# Designing a nanobody against a Hymenobacter NIPSNAP domain protein

The target is a NIPSNAP domain-containing protein from Hymenobacter, possibly just one domain of it. The site combines strands bearing hydrophobic side chains and arginines with neighbouring helices and loops.

Target sequence: MLAYSTFQTLSAAEQQAYVKTWGIFMVTRPVGSFIVDLYFLEAGYYCEVWRQLPSTSVAFLRPFTEQAGLYPYLALINLPQDMLA

Starting nanobody: QVQLVESGGGLVQAGGSLRLSCAASGRDLSDSLTGWFRQAPGKEREFVAAIDRNGGPTYYADSVKGRFTISRDNAKNTVYLQMNSLKPEDTAVYYCAAEKYDYYSYYYYDDGFYWGQGTQVTVSS

The two are predicted to dock like this:
């Protein structure tokens, strides 16, 4: 598994291929004319794949490690009942 | 209300440079994914570059990587696109865009981005 710093050095095409092979799909969110898919990478980071409508072509990839990057997804994900209540 | 105003476009010869600016009001760009898209006649609007919130990473389309640099000046609430080694295929209207999401409206899935009016970049051969 590629470390986050190594993943960031890849071209967009290489990142897309890597996420297709090794990414664990989590959830999709719409953002205006974009569809955004969130993936988890087991080395400990996330990557969004932004595709523009109507073509669905990949516009860019947005890797991140910060939990703040997950905030847009909180309403879309069933959280485990671990006692945030 | 949120406004994004682009400036810095113009006519330049191939190999030249331009610097685009996107000044924002009504929203702090340090809290948003902010970036540049471009649209050439007869083509879809395409991604160019983006800078993530609060000192986060930058992102580039493969076609501009190494030639374009995105940056932010938080004191001026402005995002810049430095475009070097310009080519005729870079000719387009360049649009600034900022993601609408904020922490208090995470249930709000409106349209996703604020957009500027665009600035024309023309690269002659």
């Amino acid at each position: 598994m590629l470390a986050y710093s190594t993943f960031q050095t890849l071209s967009a095409a290489e990142q897309q291929a890597y996420v297709k092979t090794w990414g664990i799909f989590m959830v999709t969110r719409p953002v205006g004319s974009f569809i955004v898919d969130l993936y988890f990478l087991e080395a400990g980071y996330y990557c969004e794949v932004w595709r523009q409508l109507p073509s669905t072509s990949v516009a860019f990839l947005r890797p991140f490690t910060e939990q703040a990057g997950l905030y847009p997804y909180l309403a879309l994900i069933n959280l485990p009942q671990d006692m945030l209540a | 209300q949120v406004q994004l105003v682009e400036s810095g476009g113009g006519l330049v010869q191939a190999g030249g440079s331009l610097r685009l600016s996107c000044a924002a009001s009504g929203r702090d760009l340090s809290d948003s994914l902010t970036g540049w898209f471009r649209q050439a006649p007869g083509k879809e609007r395409e991604f160019v570059a983006a800078i993530d919130r609060n000192g986060g990473p930058t992102y580039y389309a493969d076609s501009v990587k190494g030639r374009f640099t995105i940056s932010r000046d938080n004191a001026k609430n402005t995002v810049y696109l430095q475009m070097n080694s310009l080519k005729p295929e870079d000719t387009a209207v360049y649009y600034c865009a900022a993601e609408k999401y904020d922490y208090y409206s995470y249930y709000y899935y409106d349209d996703g981005f604020y957009w500027g009016q665009g600035t024309q970049v023309t690269v002659s051969s």

All structures and binding effects here are computed, and none is measured. Numbering is sequential along each chain, rather than following an antibody scheme. Each round makes replacements in the running best, initially the starting nanobody, and is compared with it.

## Round 1: Tyr103 to His

Q: Is the Tyr103 to His variant predicted to bind less or more avidly than the running best?

A: Less avidly. In CDR3, Tyr103 has no steady target contact, whereas histidine rests against target Tyr71. That gain does not explain the decline, and tyrosine stays.

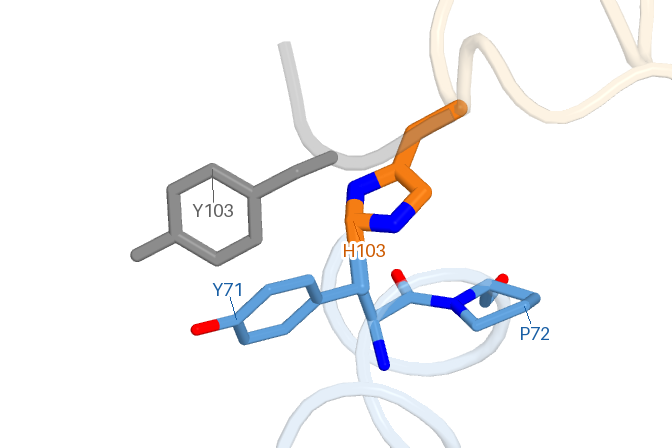
Tyr103 to His near target Tyr71 and Pro72, old binder overlaid on the new pose, with the old side chain gray, the new orange and target residues blue. Each close-up shows one of several predicted models, with close polar atoms joined by dashes; the discussion ignores those that don't recur across predictions.

## Round 2: Leu33 to Ser

Q: Is predicted binding worse or better with Leu33 to Ser?

A: Far worse. Leu33, in CDR1, nestles against target Trp50, Phe60 and Arg62. With serine, the nanobody cannot be placed reliably. A small polar group probably leaves this aromatic patch poorly covered.

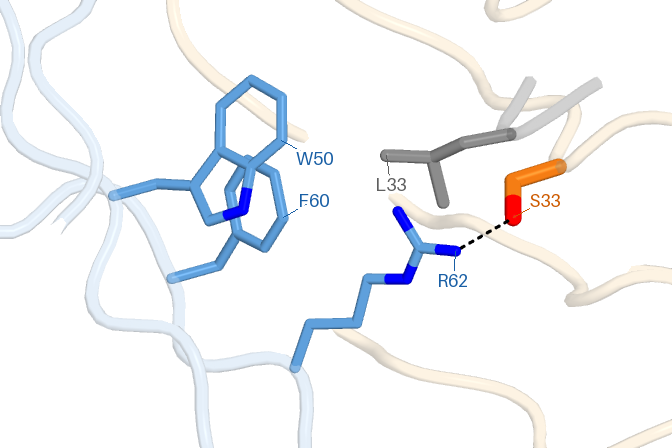
Leu33 to Ser, with target Trp50, Phe60 and Arg62.

## Round 3: Leu33 to Ile and Tyr109 to Met

Q: What do Leu33 to Ile and Tyr109 to Met together do to the modelled strength of the complex?

A: They weaken it, and the binding geometry becomes uncertain. Isoleucine branches closer to the backbone than leucine and may fit the aromatic patch less well. Tyr109, in CDR3, has no steady contact to lose, but neither replacement can be blamed alone.

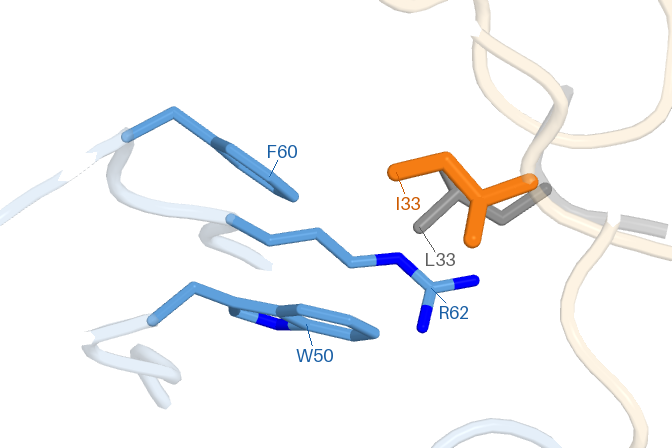
Leu33 to Ile, with target Trp50, Phe60 and Arg62.

## Round 4: Tyr101 to His

Q: What verdict would you give Tyr101 to His for predicted binding?

A: Unfavourable; binding goes down. Tyr101, in CDR3, lies against target Tyr71 and Pro72 and hydrogen-bonds to the backbone of Tyr71. Histidine only grazes target Ala68, suggesting that the smaller ring cannot reach far enough.

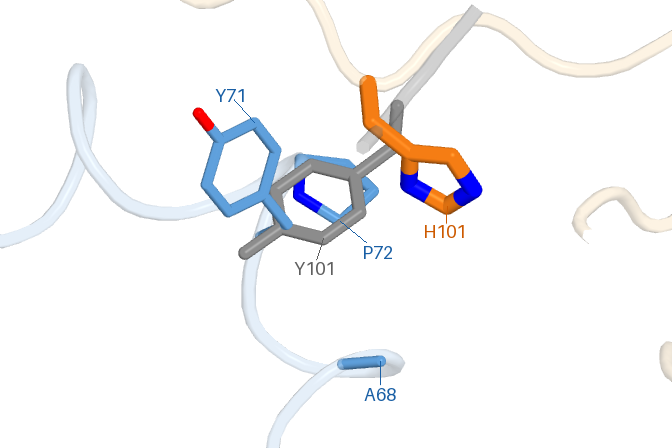
Tyr101 to His, old binder overlaid on the new pose, with target Ala68, Tyr71 and Pro72.

## Round 5: Tyr103 to Phe

Q: Would you expect the Tyr103 to Phe variant to bind less or more avidly?

A: Less avidly, by the prediction. Like histidine, phenylalanine gains contact with target Tyr71. Both lack tyrosine's hydroxyl, which may matter, although the starting contacts do not show why.

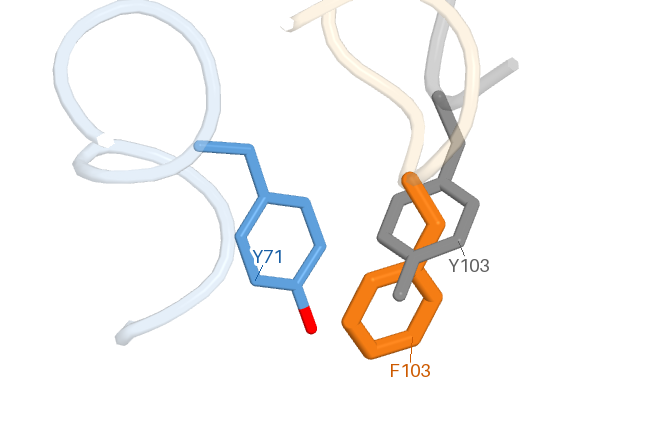
Tyr103 to Phe, with target Tyr71.

## Round 6: Asp110 to Ala

Q: Is computed binding worse or better with Asp110 to Ala?

A: Better, and this becomes the running best. Neither residue at this CDR3 position touches the target steadily. However, binder Tyr103 now meets target Pro72, and binder Asp111 meets target Val31. Removing the charge may let the loop settle more closely.

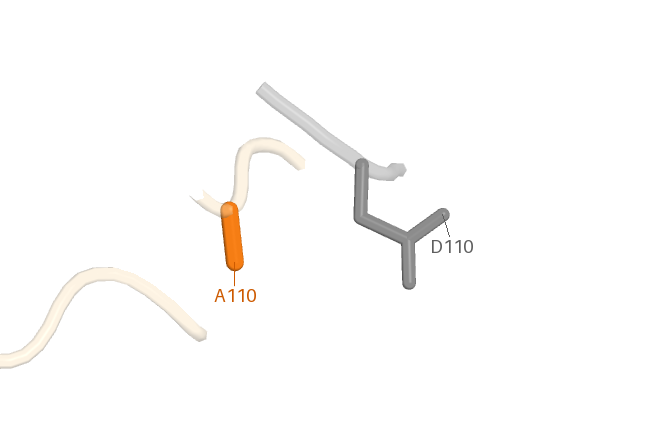
Asp110 to Ala, old binder overlaid on the new pose, with no target residue close enough to draw.

## Round 7: Leu33 to Val

Q: What does Leu33 to Val do to the predicted strength of the complex?

A: It weakens it greatly. Leucine here contacts target Phe60 and Arg62, while valine leaves no dependable placement. Valine is hydrophobic but shorter, so reach and shape seem to count too.

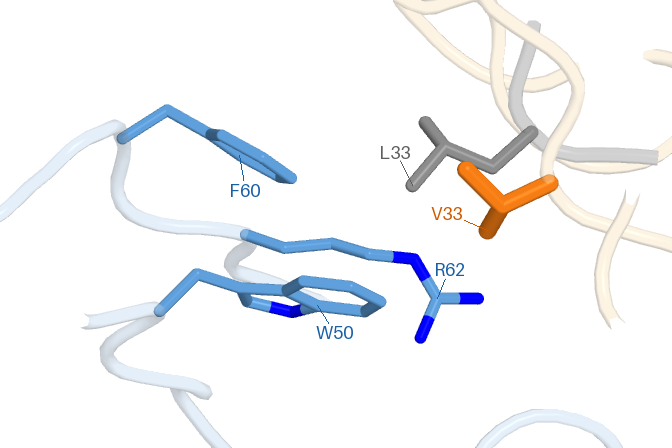
Leu33 to Val, with target Trp50, Phe60 and Arg62.

## Round 8: Gly112 to Thr

Q: What is the modelled verdict on Gly112 to Thr?

A: Strongly unfavourable. Gly112, in CDR3, skims target Val31 and Gly32; threonine only brushes target Arg29, Pro30 and Val31. Elsewhere, binder Tyr59 loses target Pro63, and binder Asp62 loses target Ala12. A side chain here may disturb the nanobody's seating.

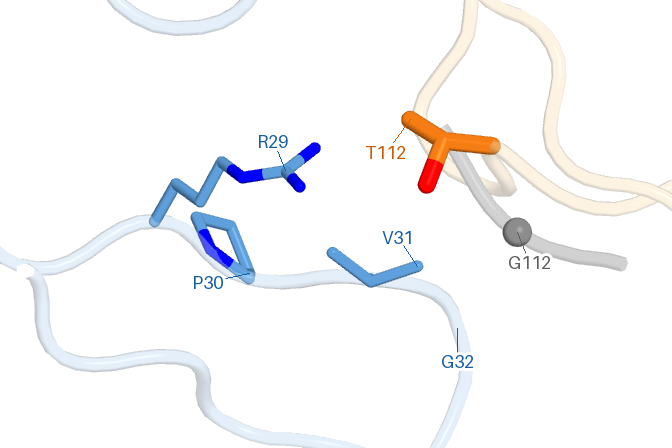
Gly112 to Thr, with target Arg29, Pro30, Val31 and Gly32.

## Round 9: Asp52 to Glu and Gly112 to Leu

Q: With Asp52 to Glu and Gly112 to Leu, is the nanobody predicted to bind less or more avidly?

A: Much less avidly. In CDR2, glutamate preserves Asp52's salt bridge to target Arg62. Leu112 finds no steady partner, and binder Tyr59 again loses target Pro63. Losing glycine is a plausible cause, but the two replacements are not separated.

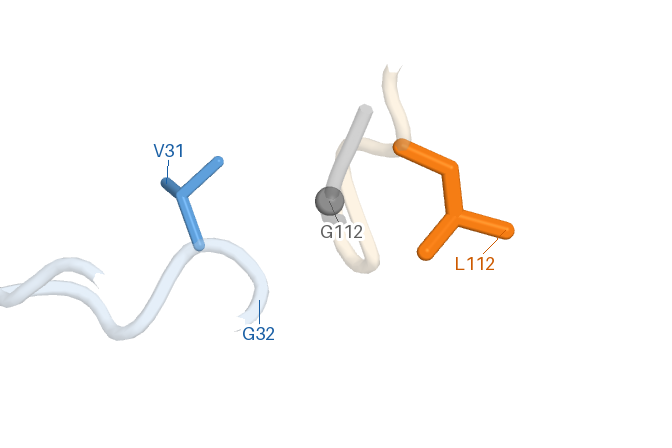
Gly112 to Leu, with target Val31 and Gly32.

## Round 10: Gly112 to Met

Q: Is modelled binding worse or better with Gly112 to Met?

A: Far worse. Methionine makes fuller contact with target Val31, but the nanobody shifts. Binder Glu44 trades target Gln52 and Ser55 for Pro54, and binder Tyr59 trades target Pro63 for Phe60. The local gain apparently costs the wider fit.

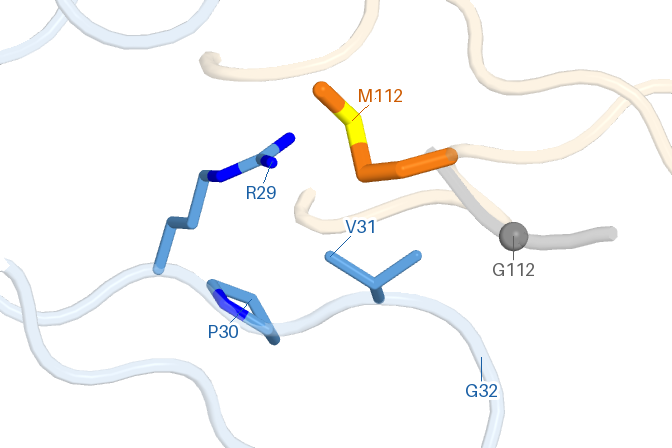
Gly112 to Met, with target Arg29, Pro30, Val31 and Gly32.

## Round 11: Phe113 to Ile

Q: What does Phe113 to Ile do to the computed strength of the complex?

A: It strengthens it, giving a new running best. Both side chains at this CDR3 position sit against target Val31, Phe34 and Trp50. Binder Trp115 now also reaches target Phe34, so the smaller isoleucine may allow a snugger hydrophobic cluster.

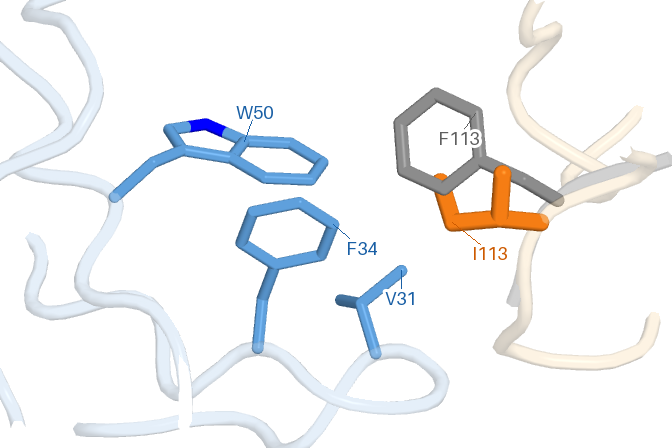
Phe113 to Ile, with target Val31, Phe34 and Trp50.

## Round 12: Asp28 to Thr and Tyr59 to Met

Q: What verdict would you give Asp28 to Thr with Tyr59 to Met?

A: Favourable; predicted binding goes up, and both are carried forward. Position 28, in CDR1, has no steady contact either way. In CDR2, methionine covers target Arg62 and Pro63 as tyrosine did. Binder Phe37 gains target Phe60, and binder Lys65 hydrogen-bonds to the backbone of target Leu10. The credit cannot be divided between the replacements.

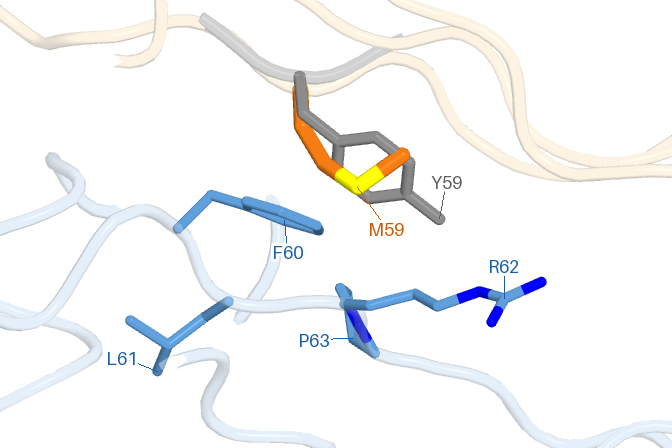
Tyr59 to Met, with target Phe60, Leu61, Arg62 and Pro63.

## Round 13: Gly112 to Pro

Q: Is the Gly112 to Pro variant predicted to bind less or more avidly?

A: Less avidly. Proline gives up glycine's light contacts. Despite gains elsewhere, binder Tyr103 loses target Ala68, Pro72 and the hydrogen bond it now makes to Arg62. Every alternative tried suggests that this loop needs glycine's smallness or backbone freedom.

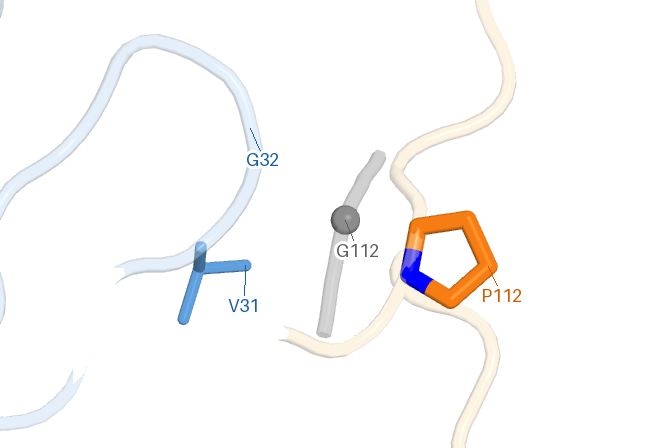
Gly112 to Pro, with target Val31 and Gly32.

## Round 14: Asp52 to Ser

Q: Is predicted binding worse or better with Asp52 to Ser?

A: Far worse. The salt bridge to target Arg62 dwindles to a faint contact. Binder Glu99 and Tyr103 also lose their bonds to that arginine, suggesting that aspartate holds it in position for several partners.

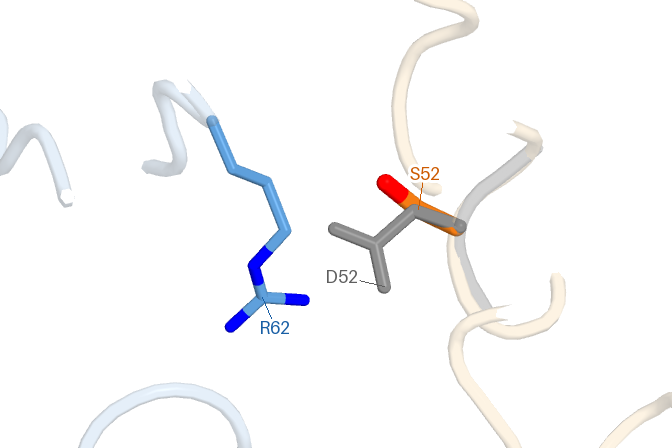
Asp52 to Ser, with target Arg62.

## Round 15: Leu33 to Tyr

Q: What does Leu33 to Tyr do to the modelled strength of the complex?

A: It weakens it sharply. Tyrosine keeps target Phe60 and Arg62 but misses Trp50, which leucine reaches. Binder Phe47 also loses target Ala59, and binder Lys65 loses target Leu10. The ring is probably too bulky for a space that suits leucine.

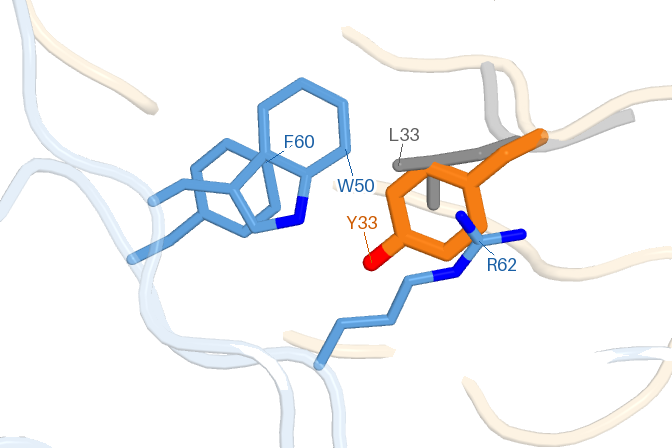
Leu33 to Tyr, with target Trp50, Phe60 and Arg62.

## Round 16: Pro57 to Ser

Q: What verdict would you give Pro57 to Ser for predicted binding?

A: Neutral; binding is about flat, so proline stays. Pro57, in CDR2, lightly brushes target Tyr4, Gln8 and Pro63. Serine hydrogen-bonds to the first two, while binder Met59 exchanges target Pro63 for Leu61. The new bonds may merely replace bonds to water.

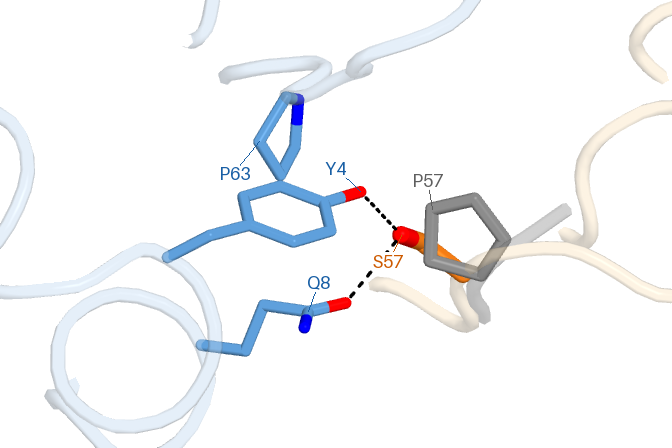
Pro57 to Ser, with target Tyr4, Gln8 and Pro63.

## Round 17: Pro57 to Ala

Q: Is the Pro57 to Ala variant predicted to bind less or more avidly?

A: About equally avidly, and proline is retained. Alanine leans on target Pro63, and binder Met59 gains target Leu61. This position seems tolerant of small side chains.

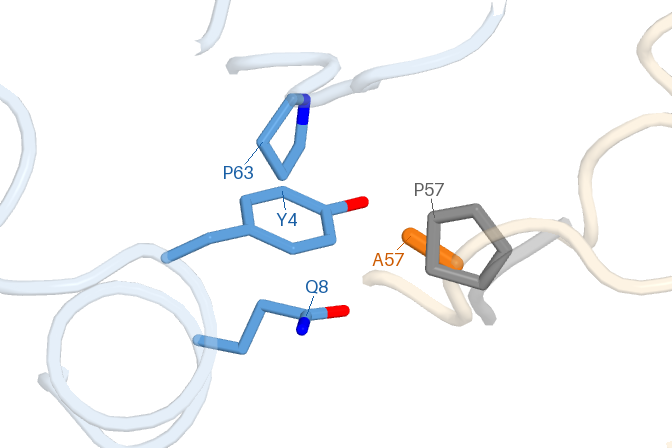
Pro57 to Ala, with target Tyr4, Gln8 and Pro63.

## The overall best

The best design comes from round 12 and carries Asp28 to Thr, Tyr59 to Met, Asp110 to Ala and Phe113 to Ile. It is predicted to bind far better than the start, with a confidently modelled interface.

Final nanobody: QVQLVESGGGLVQAGGSLRLSCAASGRTLSDSLTGWFRQAPGKEREFVAAIDRNGGPTMYADSVKGRFTISRDNAKNTVYLQMNSLKPEDTAVYYCAAEKYDYYSYYYYADGIYWGQGTQVTVSS

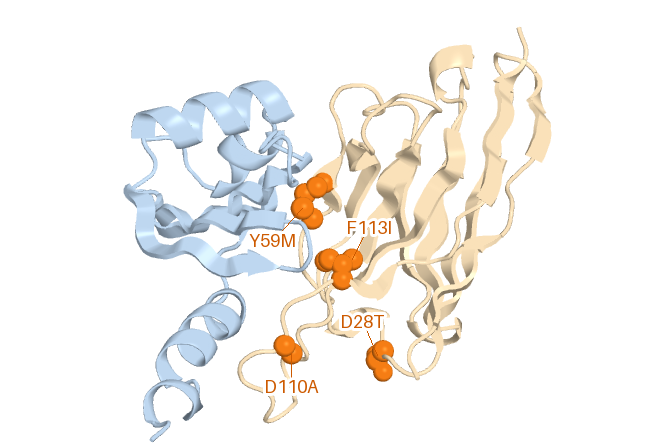
The final complex, target pale blue and binder pale orange, with side chains that differ from the start as orange spheres.

## What this target wants from a binder

The predictions favour closely fitted hydrophobic side chains over the target's strands: binder Leu33 against target Trp50, Phe60 and Arg62, and binder Ile113 against target Val31, Phe34 and Trp50. Framework Phe37, Phe47 and Trp115 extend this cover, though they were never varied.

Around target Arg62, they favour an acid at binder position 52, accompanied by Glu99, which also pairs with target Arg29. Tyrosine is preferred at binder positions 101 and 103, against the helix bearing target Tyr71 and Pro72. Glycine suits binder position 112, and alanine outperforms aspartate at 110. Binder Thr28 and Met59 are supported only as a pair, while position 57 accepts proline, serine or alanine.

The predictions argue against shrinking or enlarging binder Leu33, removing the charge at 52, replacing Gly112, or assuming that an added contact means a better design.